The target is a ParE-like toxin domain-containing protein from Acidobacteriota.

Target sequence: MNRLRSFLTPGFRKLYGELPEHVQRQADEKYRLFRENPFHPPLEFQTKGKVWTVAIGRSYRAIARRIDDELHWVWTGSHEAYNSILKRFK

Starting nanobody, numbered sequentially along the chain: EVQLQASGGGLVQPGGSLRLSCAASGIISNFLLMSWYRQAPGKQREVVATILRSGSTNYQDSVEGRFTISRDMAKNTVYLQMNSLKPEDTAVYFCNADIIGDYIEDYWGQGTQVTVSS

Here is the predicted structure of the unmutated complex.
Amino acid sequence: MNRLRSFLTPGFRKLYGELPEHVQRQADEKYRLFRENPFHPPLEFQTKGKVWTVAIGRSYRAIARRIDDELHWVWTGSHEAYNSILKRFK
Amino acid sequence: EVQLQASGGGLVQPGGSLRLSCAASGIISNFLLMSWYRQAPGKQREVVATILRSGSTNYQDSVEGRFTISRDMAKNTVYLQMNSLKPEDTAVYFCNADIIGDYIEDYWGQGTQVTVSS
């Protein structure tokens, strides 16, 4: 089957680089599992259908938008910041 | 562009050891992960061992305790030490790397044959 390509937006790259190093390692582990089955382990869907969210450990999240066969990773940050970002989608 | 060159395969008796090498032509600090895969005749290619850029490792259950993935950052090389080899380890072994650019892309090396027979 066709493989989803991950595009890392410039905004995402900046935010990822600001994560604590141990969180970056957790995100890399999550990516390893996700690489093997991009459709099986999606962690959460928003009710509007195209926003993918994933937990990174207990306190961090990442957000992607699916556009055709691509995942565009647009944001990552703390759980507290994630709650504020989610309000923008309501 | 990244090129991967796998080597170190051969014929070995059961219980023997081999060390595979995968040399990369690019700077491996950009590698998100590197993996060894294997493919036996008539079977699907399967992941055997993975090393993340953090140094963390993961193994297929059937090889854990016998195989060790490691790397030498100065030589841009990843290794697979295979001990206590069994006939069921007979396969072509491939190295693979996921690299961060605008997109995450993976690259494959050519395979190296490992044959374990009495």

Every structure and every effect on binding that we discuss is computed, not measured.

## Trial 1: position 58

We begin in the binder's CDR2, with N to H at position 58. The asparagine rests against the target's R32 and hydrogen bonds to it.

Predicted affinity increases, so this design becomes the incumbent, our best so far and the basis for the next change. Histidine keeps the hold on R32 and adds a hydrogen bond to the target's E29, as does the binder's S56. The ring probably helps by bridging neighboring side chains on the target helix.

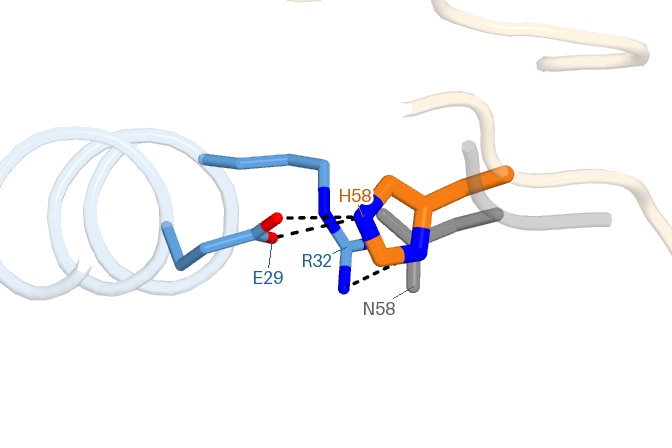
N to H at position 58, with the old side chain in gray, the new one in orange, and target residues E29 and R32 in blue. These views use one predicted model apiece and draw its polar contacts as dashes; the text goes by what most predictions agree on, which may be fewer bonds.

## Trial 2: position 104

Now to CDR3, for I to V at position 104. The isoleucine pairs its backbone with the target's S6 and lies against S6, L8 and Y31.

Computed binding goes down, and we keep isoleucine. Valine has all the same partners, so the contacts alone don't explain the loss. Being a carbon smaller, it may fill the space less snugly.

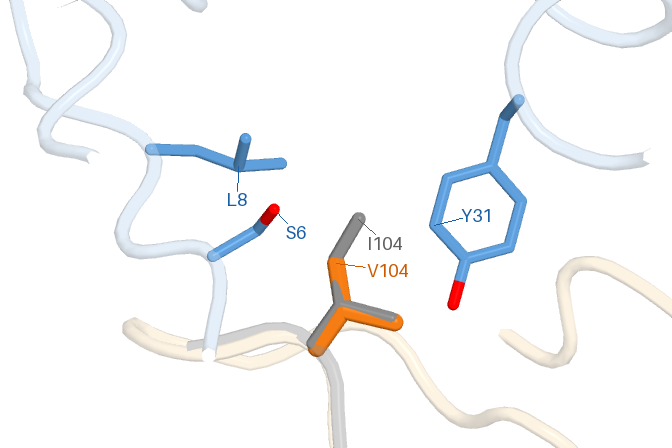
I to V at position 104, beside target residues S6, L8 and Y31.

## Trial 3: position 103

Next door, we try Y to R at position 103. The tyrosine lies across the target's R5, S6 and F7 and hydrogen bonds to E70.

Predicted affinity decreases, and the incumbent stands. Arginine still touches F7, but brings its positive charge close to R5. The binder's D102 also loses F7 and its backbone bond to L8, and its E105 loses a salt bridge to R5. Removing the ring seems to unsettle this stretch of loop, with repulsion perhaps adding to the cost.

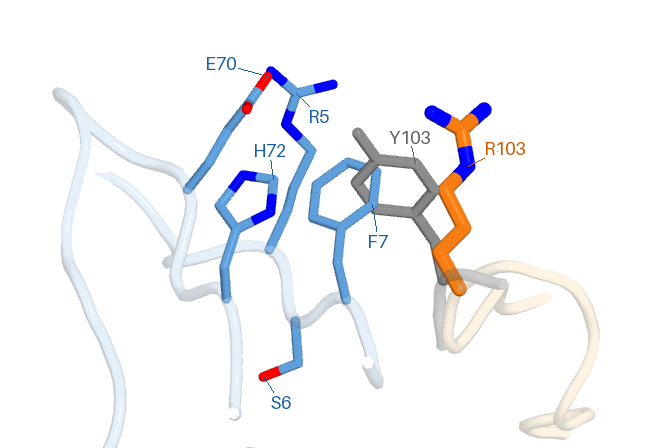
Y to R at position 103, with target residues R5, S6, F7, E70 and H72.

## Trial 4: position 102

What about D to R at position 102? The aspartate touches the target's F7, pairs backbones with L8 and forms a salt bridge with R13.

Computed binding stays about level, so aspartate remains. The salt bridge is gone, but the F7 contact and the backbone bond survive. That suggests the backbone matters more here than the charge.

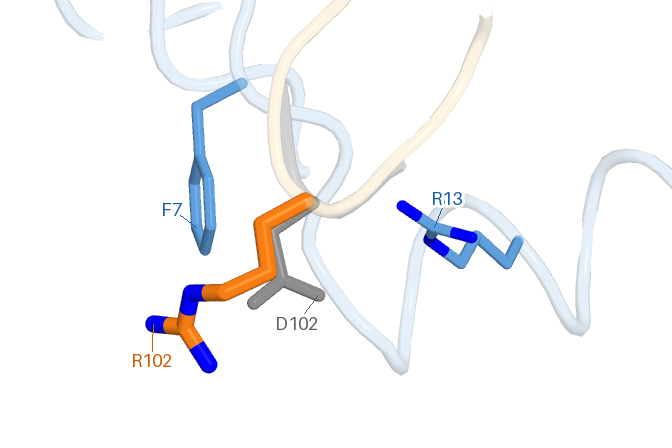
D to R at position 102, near target residues F7 and R13.

## Trial 5: position 98

Here the change is D to E at position 98. This CDR3 aspartate forms salt bridges with the target's R3 and R35, hydrogen bonds to Y31, and sits against Y31 and R35.

Predicted affinity is essentially unchanged, and so we keep the incumbent. Glutamate holds Y31 and R35 but lets go of R3. Elsewhere in the binder, S35 gains a hydrogen bond to the target's R35, while L33 stops leaning on Y31, and D106 on R3. The gains and losses may roughly cancel.

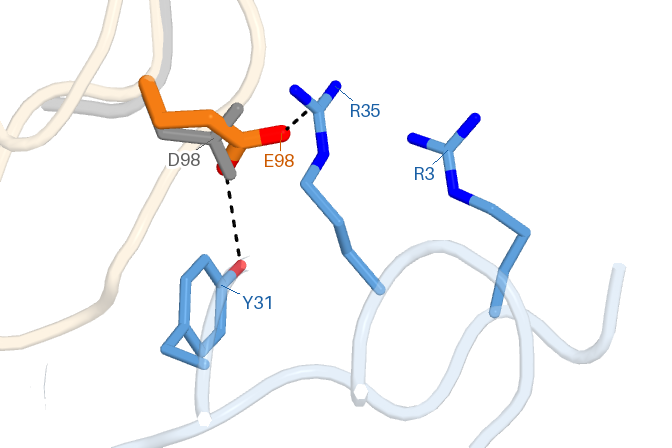
D to E at position 98, with target residues R3, Y31 and R35.

## Trial 6: position 32

We turn to CDR1, with L to T at position 32. The leucine nestles against D28 and Y31 on the target helix.

Computed binding drops sharply, and leucine stays. Threonine touches Y31 but no longer D28. A short, polar side chain is probably a poor substitute for leucine's nonpolar bulk here.

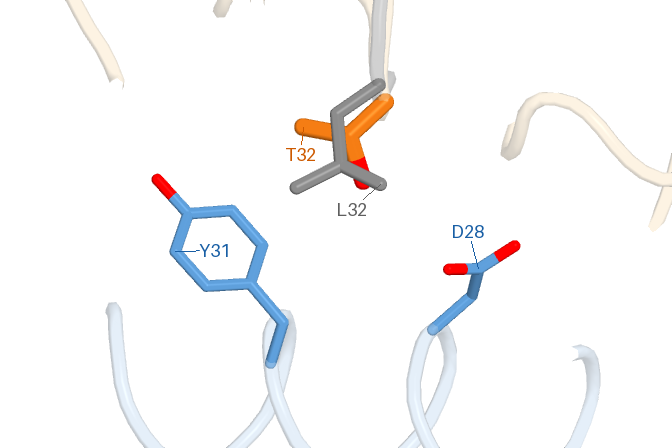
L to T at position 32, facing target residues D28 and Y31.

## Trial 7: positions 32 and 98

Now take two changes together: L to A at position 32 and D to G at position 98. The leucine meets the target's D28 and Y31, and the aspartate engages R3, Y31 and R35.

The result is a large decrease in predicted affinity, and neither change is kept. The binder cannot be placed reliably, so we have no new contacts to read. Stripping back both side chains plausibly removes support around Y31, but we can't divide the blame.

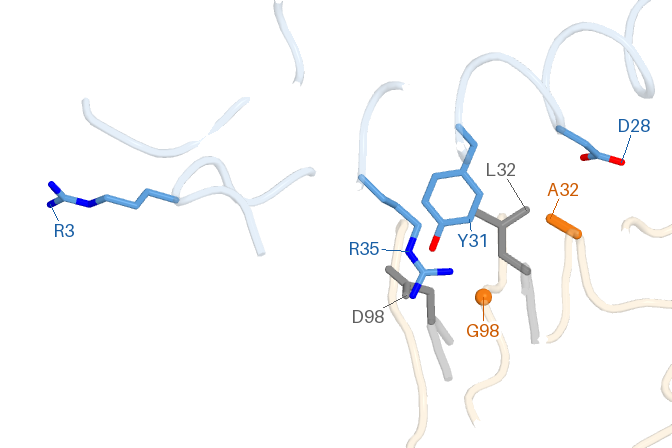
L to A at position 32 and D to G at position 98, with target residues R3, D28, Y31 and R35.

## Trial 8: positions 103 and 106

This trial pairs Y to D at position 103 with D to S at position 106. The tyrosine contacts the target's R5, S6, F7 and E70. The aspartate rests on R3 and forms salt bridges with R3 and R35.

Computed binding goes down steeply, leaving the incumbent in place. Again, no trustworthy arrangement of the complex emerges. Swapping a ring for a negative charge near the target's E70 could be costly, although this trial alone cannot separate the two changes.

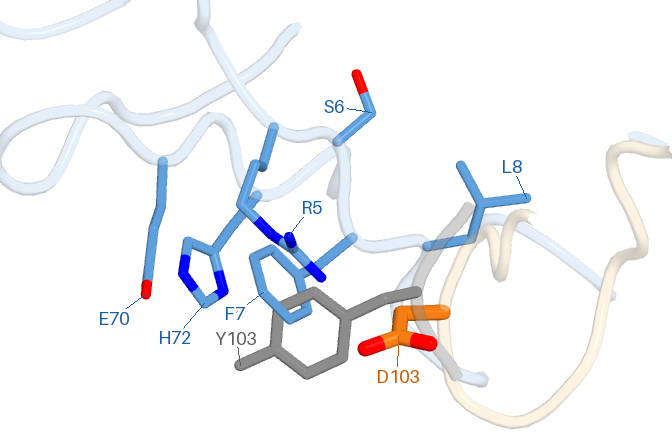
Y to D at position 103, among target residues including R5, S6, F7 and E70.

## Trial 9: position 103

Consider Y to N at position 103, which puts a neutral amide where tyrosine meets the target's R5, S6, F7 and E70.

Predicted affinity decreases, so we retain tyrosine. Asparagine touches only F7, and the binder's D102 and E105 lose the same contacts as in trial 3. Notice that a charged and a neutral replacement disturb the loop alike, which points to the missing tyrosine as the common cause.

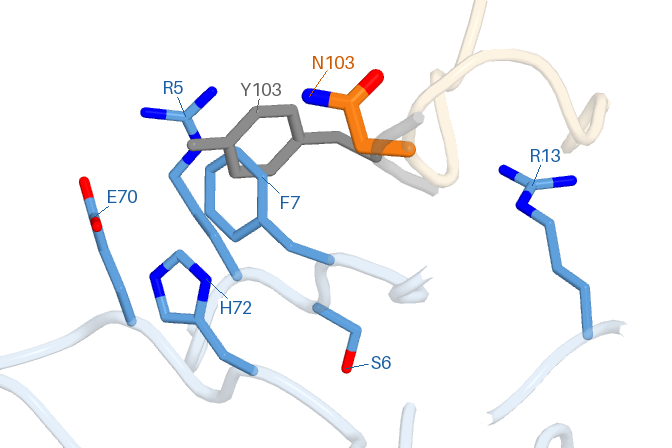
Y to N at position 103, among target residues including R5, F7, R13 and E70.

## Trial 10: positions 32 and 98

Next come L to Y at position 32 and D to N at position 98. Recall that leucine touches the target's D28 and Y31, while aspartate reaches R3, Y31 and R35.

Down goes computed binding, and the pair is set aside. Tyrosine keeps leucine's partners and adds a hydrogen bond to D28. Asparagine, however, only grazes Y31 and R35, and the binder's D102 loses its backbone bond to L8. Since glutamate is tolerated at 98, the lost charge is a reasonable suspect, but the bulkier ring at 32 may contribute.

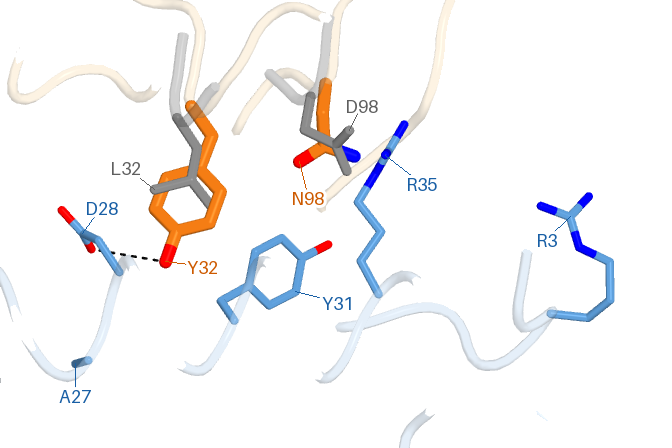
L to Y at position 32 and D to N at position 98, with target residues R3, A27, D28, Y31 and R35.

## Trial 11: position 52

Back in CDR2, we have L to M at position 52. In the incumbent, this leucine lies against the target's D28 and E29.

Computed binding goes up, and methionine is carried forward. It keeps both partners and also reaches R32, although the binder's L33 loses touch with Y31 and its S56 no longer bonds to E29. The longer, flexible chain probably follows the helix surface better. Remember that even charged residues offer carbon stems to rest on.

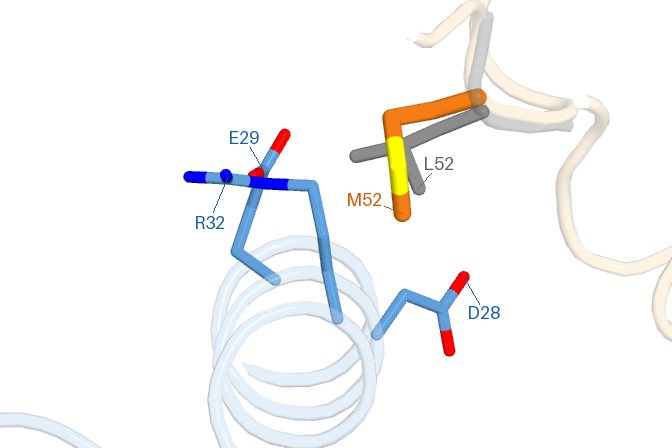
L to M at position 52, alongside target residues D28, E29 and R32.

## Trial 12: position 32

Now try L to R at position 32, where leucine contacts the target's acidic D28 and aromatic Y31.

Predicted affinity decreases greatly, and the incumbent holds. The modelled complex is too uncertain to show any pairing with D28. As with threonine, the likely lesson is that this spot prefers nonpolar contact, despite the acid nearby.

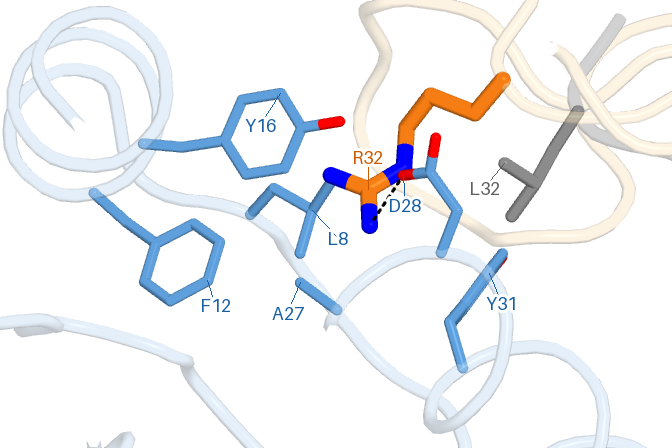
L to R at position 32, with target residues L8, F12, Y16, A27, D28 and Y31.

## Trial 13: positions 32 and 33

Here we combine L to K at position 32 with L to R at position 33. The first leucine touches the target's D28 and Y31, and the second now touches R32 and R35.

Computed binding falls a long way, so both changes are dropped. There is no dependable structure to inspect. Lysine may share arginine's difficulty at 32, and a positive charge at 33 may repel the target's arginines, but neither effect is isolated.

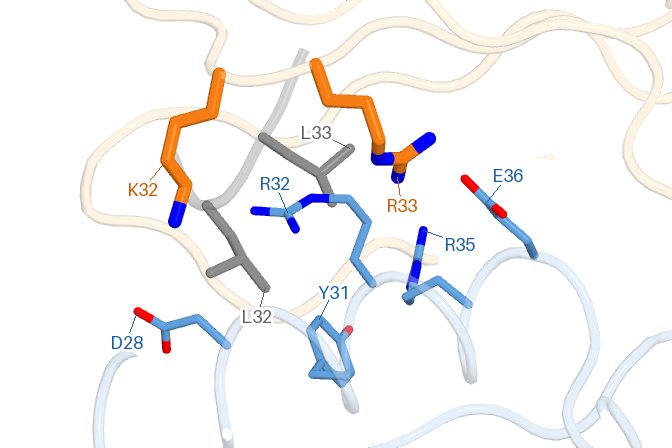
L to K at position 32 and L to R at position 33, with target residues D28, Y31, R32, R35 and E36.

## Trial 14: positions 33 and 100

This pair is L to M at position 33 and I to V at position 100. The leucine leans on the target's R32 and R35, while the isoleucine just brushes L8.

Predicted affinity increases, and both changes enter the incumbent. Methionine adds Y31 to leucine's partners, valine still only brushes L8, and the binder's D106 now settles against R35. Fuller packing at 33 is a plausible explanation, though neither change is tested alone.

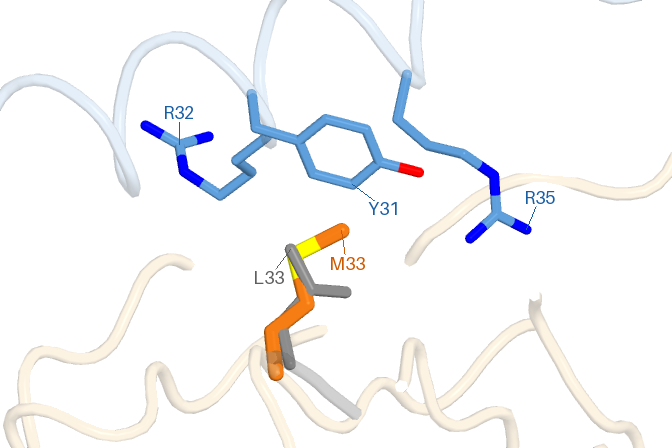
L to M at position 33, beside target residues Y31, R32 and R35.

## Trial 15: position 31

Also in CDR1 is F to I at position 31. The phenylalanine makes no consistent contact with the target.

Computed binding hardly moves, and the incumbent stays. Isoleucine finds no lasting partner either, which probably explains the indifference. The binder's I104 stops resting against the target's S6, with little apparent cost.

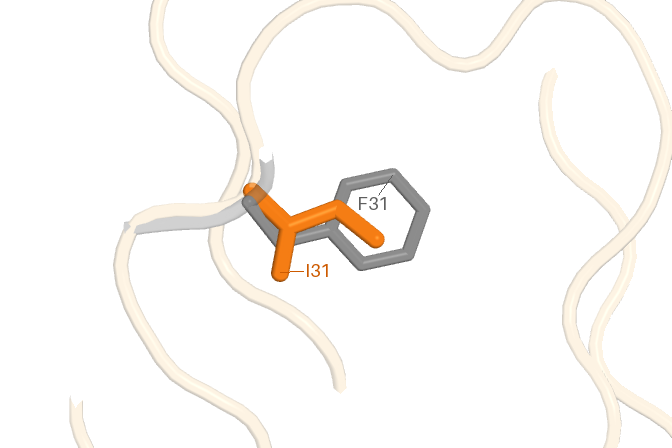
F to I at position 31, with no target residue near enough to be drawn.

## Trial 16: positions 31 and 106

Now F to I at position 31 comes with D to S at position 106. The phenylalanine has no regular partner, while the aspartate forms salt bridges with the target's R3 and R35 and lies against R35.

We get an increase in predicted affinity, and both changes are kept. I31 still makes no lasting contact, and serine hydrogen bonds to R35. The binder's framework residue Y37 now touches and hydrogen bonds to the target's E36, while the binder's D98 gives up R3 and Y31.

Because the change at 31 is neutral alone, serine probably makes the difference, at least in this combination. It may let the binder shift toward E36, though the contacts don't fully explain why that outweighs the lost salt bridges. In hindsight, this also casts suspicion on position 103 in trial 8.

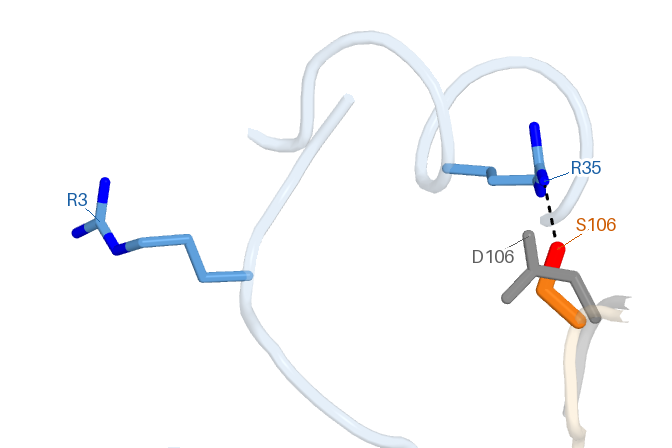
D to S at position 106, with target residues R3 and R35.

## What this target wants

The design from trial 16 is the overall best, with a confidently modelled interface and computed binding far above the start. It carries F to I at position 31, L to M at positions 33 and 52, N to H at position 58, I to V at position 100, and D to S at position 106.

Final sequence: EVQLQASGGGLVQPGGSLRLSCAASGIISNILMMSWYRQAPGKQREVVATIMRSGSTHYQDSVEGRFTISRDMAKNTVYLQMNSLKPEDTAVYFCNADIVGDYIESYWGQGTQVTVSS

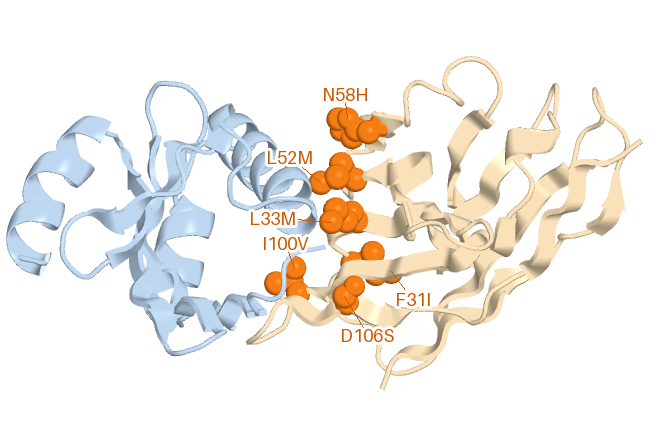
The whole final complex, with the target in pale blue, the binder in pale orange, and side chains that differ from the start as orange spheres.

The predictions favor a binder that holds both a helix and a strand of the target. Along the helix, from D28 to E36, they favor leucine at binder position 32, flexible nonpolar methionine at 52 and probably 33, and histidine at 58 to bridge E29 and R32. Around the target's R35, they favor an acid at 98 and hydrogen bonds from the binder's Y37, N96 and S106.

Along the strand, they favor backbone pairing through binder positions 102 and 104, with tyrosine at 103 and isoleucine over valine at 104. The side chains at 31 and 102 look more forgiving.

What the predictions tell us to avoid is a small or charged residue at 32, loss of the ring at 103 and, less certainly, a positive charge at 33 or a neutral residue at 98. On this surface, they appear to reward a close fit more consistently than extra salt bridges.